# Shaping a nanobody against a vigilin-like target

The starting design was a nanobody of 126 residues, and it had no reliably predicted position on its target, a vigilin-like protein from Euteleostomi. Every structure and outcome described here was computed, and none was measured in an assay.

Target sequence: ENERTKDLIVEQRFHRTIIGQKGEKIKEVRDKFPEVIINFPDPSQKSDIVQLRGPKNEVEKCAKFLQKIIADLIENSFSLSVPIFKQFHKNIIGKGGANIKKVRL

Starting nanobody: QVQLVESGGGLVQAGGSLRLSCAVSGRTSRTNAMGWFRQAPGKEREFVATIRWSSGSTLYADSVKGRFTISRDTAKNMVFLQMNSLKIEDTALYYCAVLSSSYIDRDLLEYLIDYWGQGTQVTVSS

Co-folded model of the target and the binder:
Amino acid sequence: ENERTKDLIVEQRFHRTIIGQKGEKIKEVRDKFPEVIINFPDPSQKSDIVQLRGPKNEVEKCAKFLQKIIADLIENSFSLSVPIFKQFHKNIIGKGGANIKKVRL
Amino acid sequence: QVQLVESGGGLVQAGGSLRLSCAVSGRTSRTNAMGWFRQAPGKEREFVATIRWSSGSTLYADSVKGRFTISRDTAKNMVFLQMNSLKIEDTALYYCAVLSSSYIDRDLLEYLIDYWGQGTQVTVSS
């Protein structure tokens, strides 16, 4: 059977979250797609590339499953940032190069 | 298919030494690391040591640091665990493991292992 390699763009900050505190999230993925090898890069490499390898159909299905998880993480992260983002927007005055004051929490 | 065959386990007196070996056959072209884990009766499986395949850099559990040495022979696709100054607490079933992911983290590494051996028993007696 032909193996396929597929690269997913996953911000490094989400890698540990996708794995889960005791591997619970990645275990779900591996149980559903046992023939797919999921290669998270070494944290020191500062890479956003997560590589999937395995049978073509399983790799594509696994990629879609992971992309849904990632989309949910981004959506939840954006929702948690909305209060800070609103505050940041209030501090950005006008279009076209107004001084930008940043409030980080 | 990837197969992992452990050997070298056995019964040894406290203070003694054992050397475990693990041979890997089959598709291993993307082995990024190999390692050893162990499970004592009634306890969770725990990390012992890992070695990055290309660089040879190592990581050890605190409980074995200074006593155990992991090494590899890339030409023979083998990994070894030299266990010195063995303690009764080291009694466990020792598993060889292959990691295709580059992500090495003491807390999460176990959950990223792609292939496990069936284990070799090490029993340390007083």
């Amino acid at each position: 059977e032909n193996e396929r390699t597929k690269d997913l763009i996953v911000e490094q900050r989400f890698h540990r979250t996708i794995i889960g505190q005791k591997g619970e999230k990645i275990k779900e993925v591996r149980d559903k797609f046992p023939e797919v090898i999921i290669n998270f890069p070494d944290p020191s490499q500062k890479s956003d590339i997560v590589q999937l390898r395995g049978p073509k159909n399983e790799v594509e299905k696994c990629a879609k499953f992971l992309q849904k998880i990632i989309a949910d993480l981004i959506e939840n992260s954006f929702s948690l940032s909305v209060p800070i983002f609103k505050q940041f927007h209030k501090n950005i005055i006008g279009k076209g190069g107004a001084n930008i004051k940043k409030v980080r929490l | 298919q990837v197969q992992l065959v452990e050997s070298g386990g056995g019964l040894v007196q406290a203070g003694g030494s054992l050397r475990l070996s693990c041979a890997v056959s089959g598709r291993t072209s993307r082995t990024n690391a190999m390692g050893w884990f162990r499970q004592a009766p009634g306890k969770e499986r725990e990390f012992v040591a890992t070695i990055r395949w290309s660089s040879g850099s190592t990581l050890y559990a605190d409980s074995v640091k200074g006593r155990f040495t992991i090494s590899r022979d890339t030409a023979k696709n083998m990994v070894f665990l030299q266990m010195n100054s063995l303690k009764i607490e080291d009694t466990a079933l020792y598993y060889c493991a292959v990691l295709s992911s580059s992500y090495i983290d003491r807390d999460l590494l176990e959950y990223l292992i792609d292939y496990w051996g069936q284990g070799t028993q090490v029993t340390v007696s007083s």

Residues are numbered sequentially along each chain, without an antibody numbering scheme. In each round, a script made substitutions in the template, meaning the best design so far, and the variant was compared with it.

## Round 1

The first substitution was Y to F at position 103, in CDR3. With the starting pose uncertain, the tyrosine had no assignable contacts.

The predicted effect was positive, and F103 entered the template. It rested against target R16, I19, F40 and P43, and its backbone hydrogen-bonded to that of F40. Removing the hydroxyl probably suited this largely nonpolar patch.

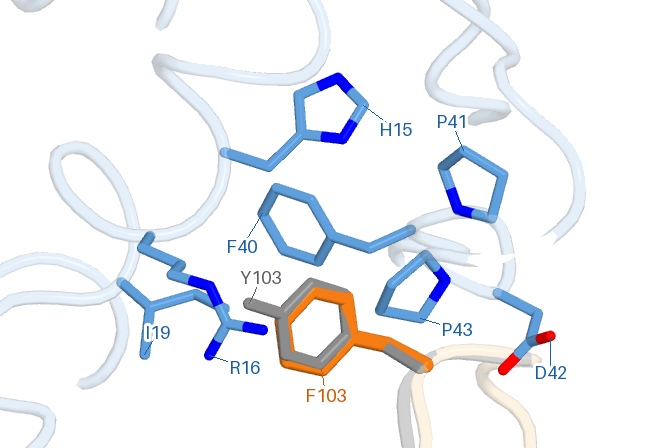
Y to F at position 103 near target R16, I19, F40 and P43, with the old side chain gray, the new one orange and target residues blue. Dashes in these pictures mark polar contacts in a single prediction; only those that persist from model to model count as bonds in the text.

## Round 2

Next came L to M at position 112. This CDR3 leucine lay against target I19, I26 and F40, with a backbone hydrogen bond to target R30.

The predicted effect was negative, so leucine stayed. The variant had no dependable pose; perhaps this template could not afford a more flexible side chain there.

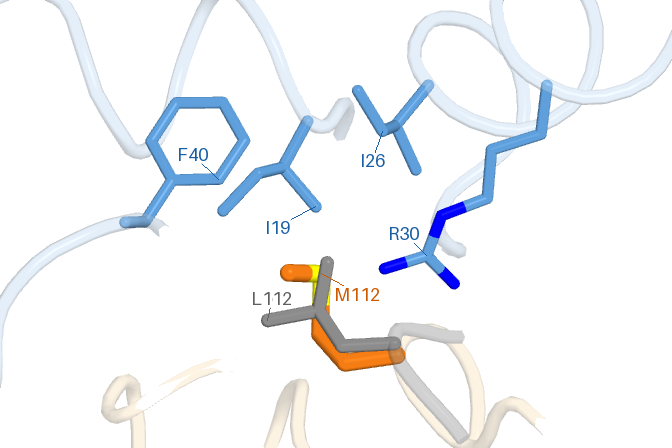
L to M at position 112, with target I19, I26, R30 and F40.

## Round 3

D to Q at position 105 accompanied L to W at position 112. The aspartate had formed a salt bridge with target R16, and the leucine had touched target I19, I26 and F40.

The pair had a strongly negative predicted effect and left the placement uncertain. Lost charge, the bulk of tryptophan, or both could have been responsible.

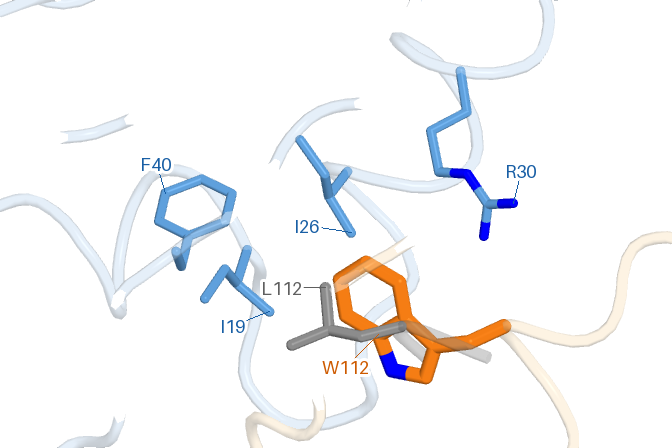
L to W at position 112, with target I19, I26, R30 and F40.

## Round 4

This round combined R to Y at position 52, in CDR2, with L to Y at position 112. The arginine had made a salt bridge with target D42, while the leucine occupied the patch around target I19.

The predicted effect was large and negative, and no clear pose emerged. Tyrosine could not replace the positive charge and may have crowded the leucine's site.

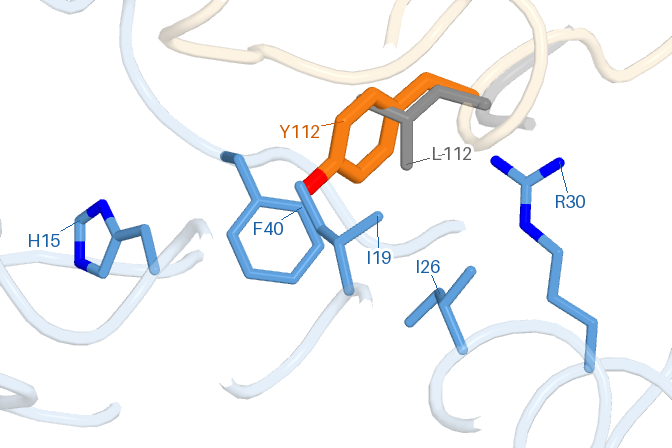
L to Y at position 112, overlaid on the earlier pose, with target H15, I19, I26, R30 and F40.

## Round 5

S to F at position 102 came with I to Y at position 113. The serine had hydrogen-bonded to target N39 and the F40 backbone and touched P41. The isoleucine's backbone had bonded to target R30.

Together they had a sharply negative predicted effect, with no settled pose. A ring at 102 may have obstructed the close approach of the backbones, though it was not tested alone.

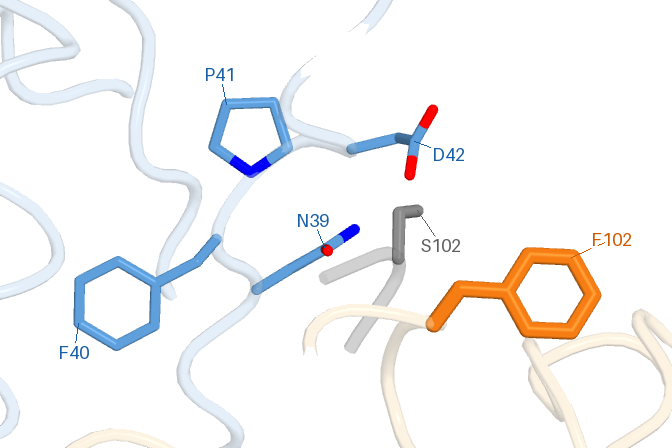
S to F at position 102, overlaid on the earlier pose, with target N39, F40, P41 and D42.

## Round 6

The substitutions were S to G at position 102, I to R at position 104 and D to Y at position 105. Binder S102 had bonded to target N39 and F40, I104 had grazed target D42 and P43, and D105 had paired with target R16.

The predicted effect was heavily negative, and the variant could not be placed reliably. Removing an acid and adding a base near target R16 was one plausible cause.

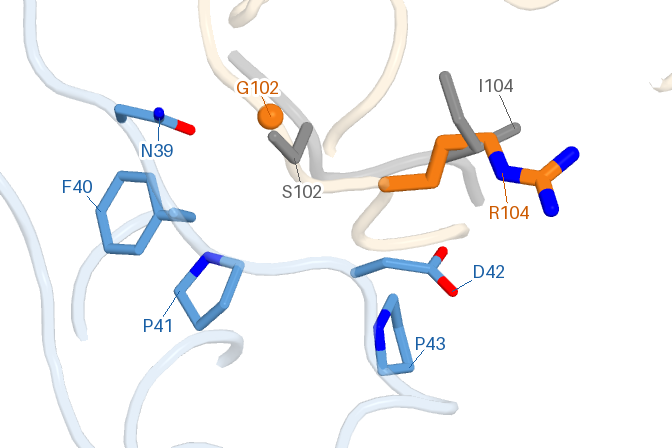
S to G at position 102 and I to R at position 104, overlaid on the earlier pose, with target N39 through P43.

## Round 7

S to F at position 100 was paired with L to M at position 112. The serine had only brushed target I37 and N39; the leucine had contacted target I19, I26, F40 and R30.

The predicted effect was positive, and both were carried forward. Binder F100 packed against target I37. M112 kept the leucine's contacts except I26, and binder L108 gained contact with target Q21. Since methionine alone had been unfavorable on the same template, the new ring probably supplied the benefit. A substitution's value can depend on its companions.

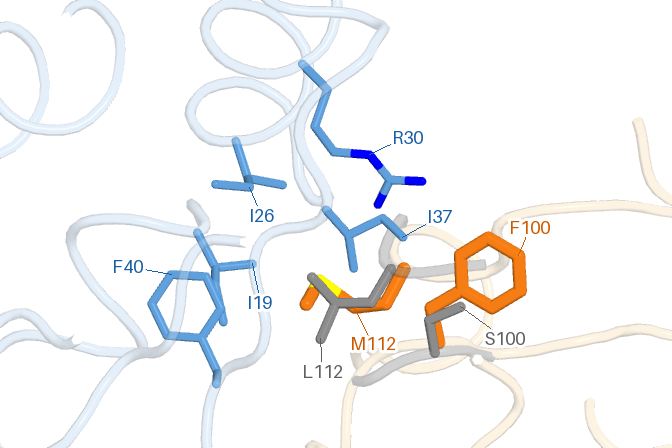
S to F at position 100 and L to M at position 112, with target I19, I26, R30, I37 and F40.

## Round 8

Here the substitution was Y to F at position 111, where tyrosine lay against target K22 and G23.

The predicted effect was essentially neutral, and the template was unchanged. Phenylalanine made the same contacts, suggesting that the hydroxyl contributed little.

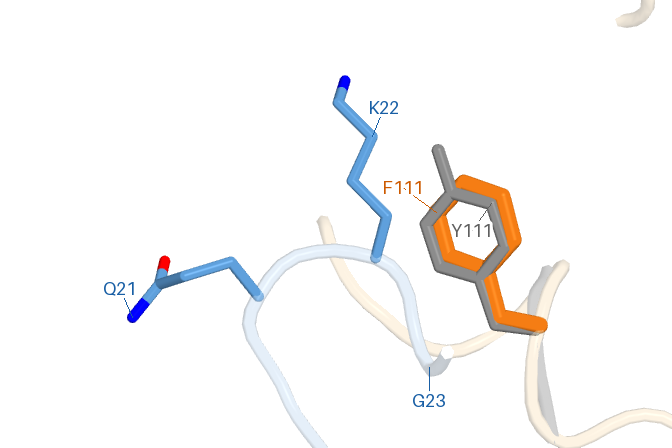
Y to F at position 111, with target Q21, K22 and G23.

## Round 9

R to S at position 30, in CDR1, joined D to E at position 105 and Y to F at position 111. The binder's arginine had paired with target E3 and touched I37, but sat near the like-charged target R53. The aspartate had paired with target R16, and the tyrosine had covered target K22 and G23.

This combination had a positive predicted effect and became the template. Binder S30 hydrogen-bonded to target R53, E105 kept the salt bridge while reaching target P43, and F111 kept the ring's contacts. Elsewhere, binder R27 met target I37, and binder D107 paired with target R16. Relieved repulsion and the longer acid were both plausible contributors, as the substitution at 111 had been neutral alone.

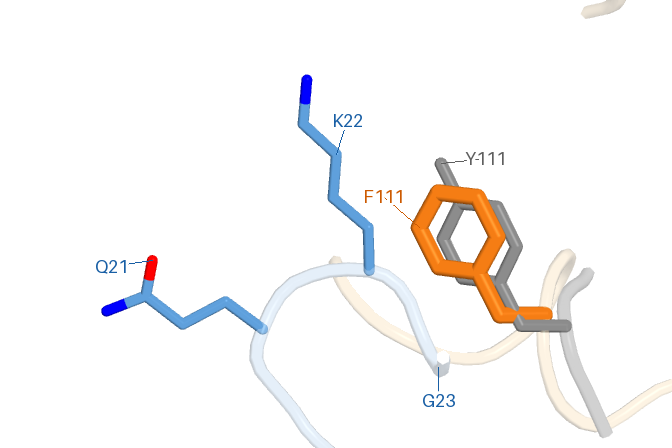
Y to F at position 111, with target Q21, K22 and G23.

## Round 10

E to M at position 105 and D to I at position 107 replaced the acids that formed salt bridges with target R16.

A large negative effect was predicted, and the pose became uncertain. Nonpolar side chains presumably left that arginine without a charge partner.

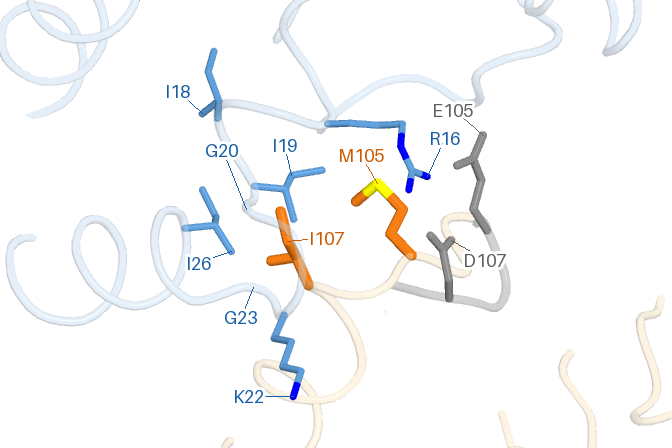
E to M at position 105 and D to I at position 107, overlaid on the earlier pose, with target R16, I19 and nearby residues.

## Round 11

F to P at position 103 came with E to D at position 105. The ring had contacted target R16, I19, F40 and P43, and the glutamate had reached target R16 and P43.

The predicted effect was strongly negative, with no trustworthy pose. Proline, lacking both a broad aromatic face and a backbone NH, was the likelier cause, because earlier templates had accommodated aspartate.

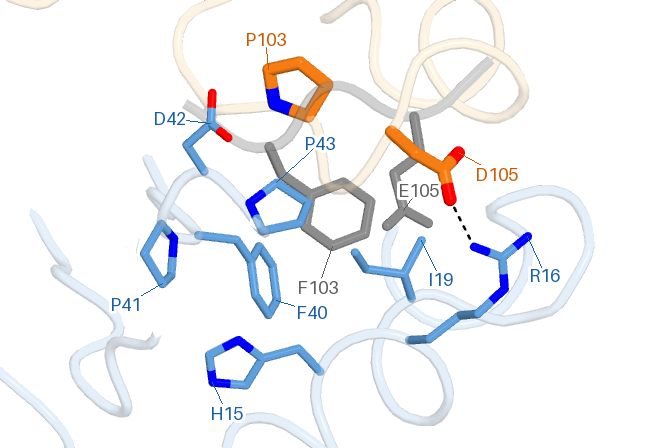
F to P at position 103 and E to D at position 105, with target R16, I19, F40, P43 and neighbors.

## Round 12

F to I at position 103 was tried alone, replacing the ring that sat among target R16, I19, F40 and P43.

Its predicted effect was steeply negative, and the binder lost its defined placement. Being hydrophobic was apparently insufficient: a smaller, branched side chain may not have filled the site as the flat ring did.

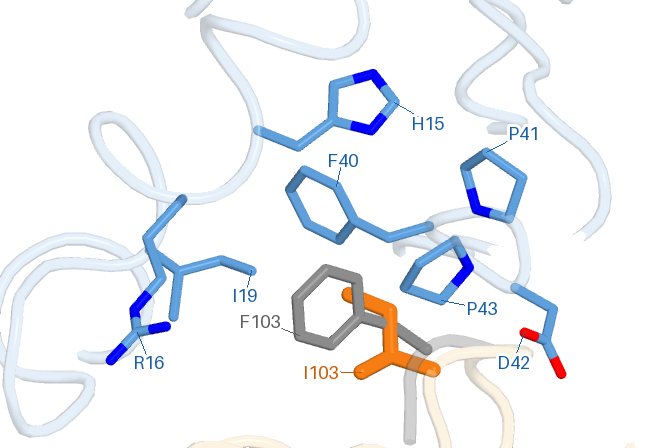
F to I at position 103, with target R16, I19, F40, P43 and neighbors.

## Round 13

The sole substitution was S to G at position 102. Serine had bonded to target N39 through both side chain and backbone, bonded to the F40 backbone, and touched P41.

The predicted effect was large and negative, although a pose remained. Glycine kept the backbone bonds and added one to target D42, but lost the side-chain bond and the P41 contact. Binder R52 also stopped packing against target D42, and binder F103 against target R16. The serine side chain probably helped hold the loop in position.

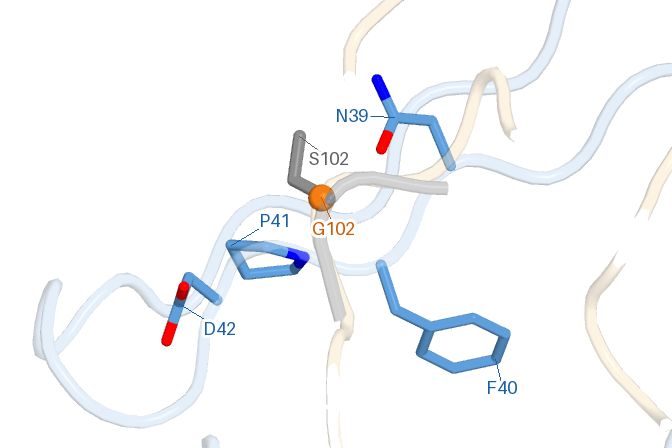
S to G at position 102, with target N39, F40, P41 and D42.

## Round 14

S to D at position 30, S to L at position 102 and F to M at position 103 came together. Binder S30 had bonded to target R53, S102 to target N39 and F40, and F103 had occupied the patch by target I19.

Their predicted effect was severely negative, and no reliable pose was found. Losing the hydroxyl at 102 and the ring at 103 may have been enough, so little could be learned about the aspartate.

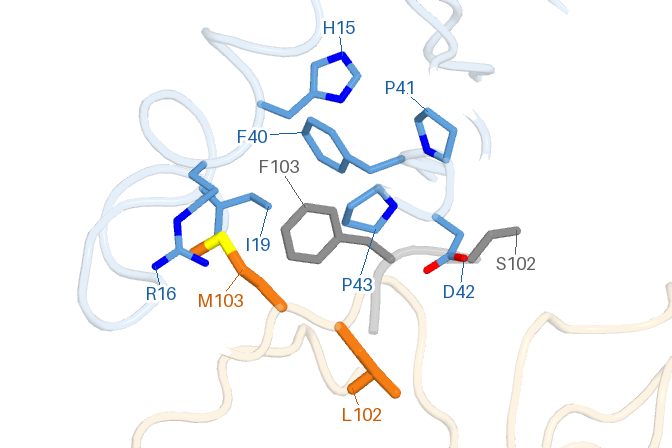
S to L at position 102 and F to M at position 103, overlaid on the earlier pose, with target R16, I19, F40, P43 and neighbors.

## Round 15

F to L at position 100 accompanied D to S at position 114. The ring had leaned on target I37, and the aspartate had made a salt bridge with target R30.

The prediction showed a strong negative effect and an unresolved pose. Reduced packing, the missing charge, or both might explain it.

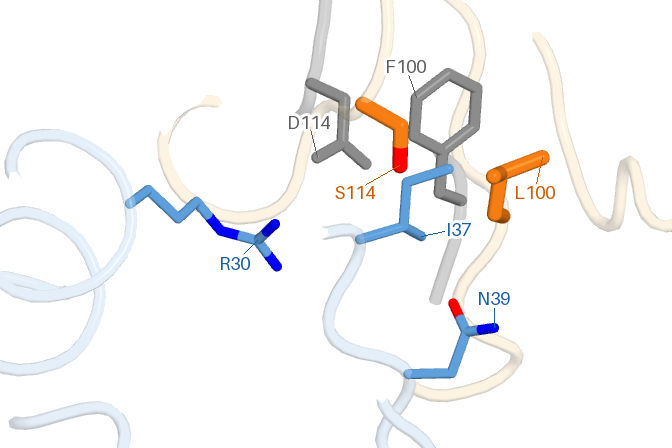
F to L at position 100 and D to S at position 114, with target R30, I37 and N39.

## Round 16

This variant carried S to Q at position 29, E to V at position 105 and F to E at position 111. The serine had skimmed target R53, the glutamate had paired with target R16, and the ring had covered target K22 and G23.

The predicted effect was deeply negative, leaving the placement in doubt. Loss of the salt bridge or the ring's packing seemed likelier causes than the peripheral change at 29.

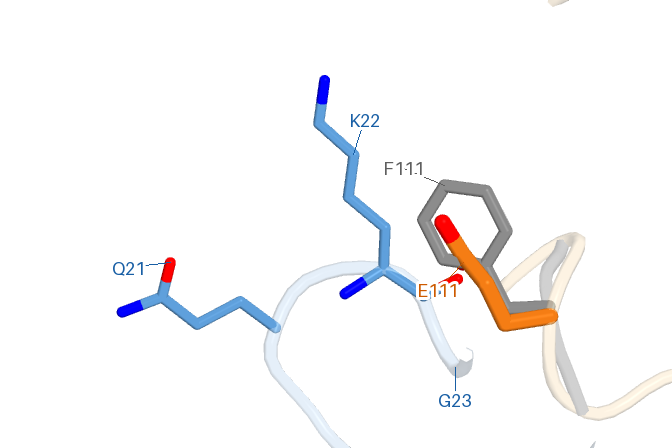
F to E at position 111, overlaid on the earlier pose, with target Q21, K22 and G23.

## Round 17

N to K at position 32 altered a CDR1 residue that made only slight contact with target N39.

The predicted effect was positive, and K32 joined the template. Lysine touched N39 just as lightly, so the contacts did not explain the gain.

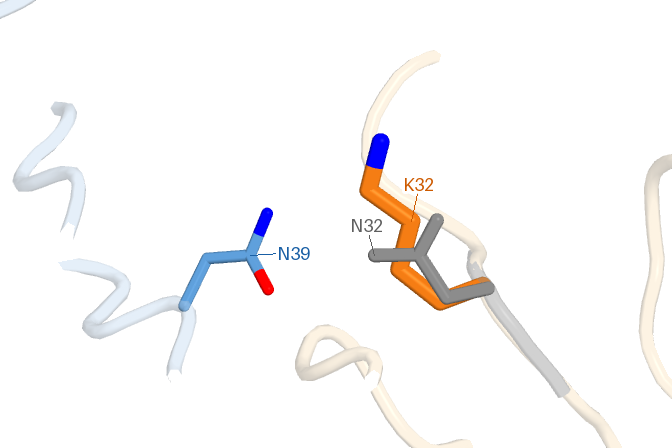
N to K at position 32, with target N39.

## Round 18

L to Q at position 108, F to L at position 111 and D to W at position 114 were combined. Binder L108 had contacted target R16, I19 and Q21, F111 had covered target K22 and G23, and D114 had paired with target R30.

A large negative effect was predicted, without a credible pose. Nonpolar packing and a charge pair had been disturbed together, so no single substitution could be blamed.

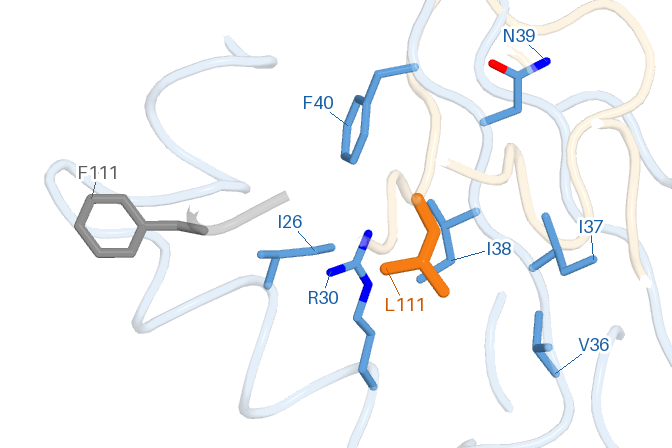
F to L at position 111, overlaid on the earlier pose, with target I26, R30 and V36 through F40.

## Round 19

S to K at position 30 replaced a serine that, in this template, only grazed target I37 and R53.

The predicted effect was negative, and serine was retained. Lysine formed a salt bridge with target E3 and packed against I37 and R53, but brought positive charge close to R53, as the original arginine had. Repulsion may have outweighed the added contacts.

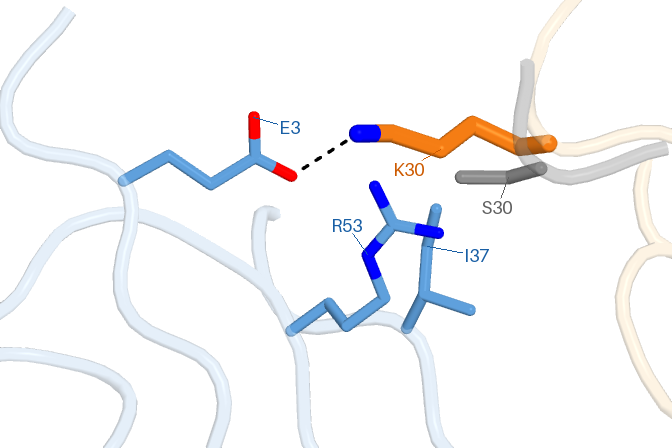
S to K at position 30, with target E3, I37 and R53.

## What this target wants from a binder

The best design came from round 17. It carried S30, K32, F100, F103, E105, F111 and M112, had a confidently modelled interface, and was predicted to be far better than the start.

Final nanobody: QVQLVESGGGLVQAGGSLRLSCAVSGRTSSTKAMGWFRQAPGKEREFVATIRWSSGSTLYADSVKGRFTISRDTAKNMVFLQMNSLKIEDTALYYCAVLFSSFIERDLLEFMIDYWGQGTQVTVSS

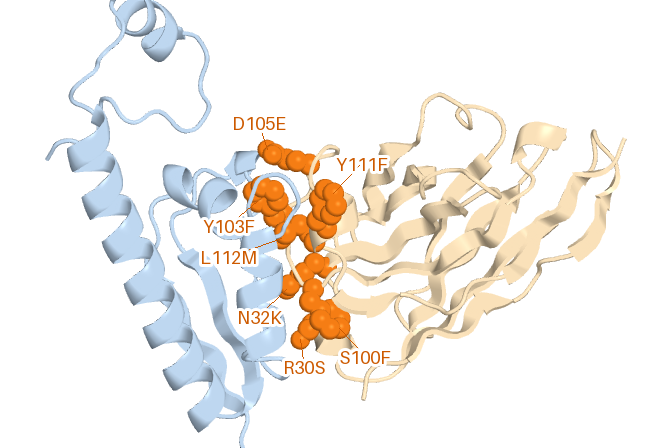
The final complex, with the target pale blue, the binder pale orange and side chains that differ from the start as orange spheres.

The predictions favored an interface carried mainly by CDR3. Binder S101, S102 and F103 hydrogen-bonded to the backbone of target F40. The clearest preferences were for serine at 102, whose hydroxyl reached target N39, and phenylalanine at 103, against target R16, I19, F40 and P43. Further packing came from binder F100 on target I37, L108 and M112 around target I19, and a ring at 111 over target K22 and G23.

Around this core, the predictions favored complementary charges, although the evidence came from combined substitutions. Acids at binder positions 105 and 107 met target R16, and an acid at 114 met target R30. Binder R52 paired with target D42, and binder R27 with target E3. Lysine was preferred to asparagine at binder position 32, for no evident reason.

The predictions disfavored removing the hydroxyl at binder position 102, replacing the phenylalanine at 103, or putting a positive charge at 30, beside target R53. Variants that removed the CDR3 acids or placed an aromatic ring at 112 also fared poorly, though always with other substitutions present.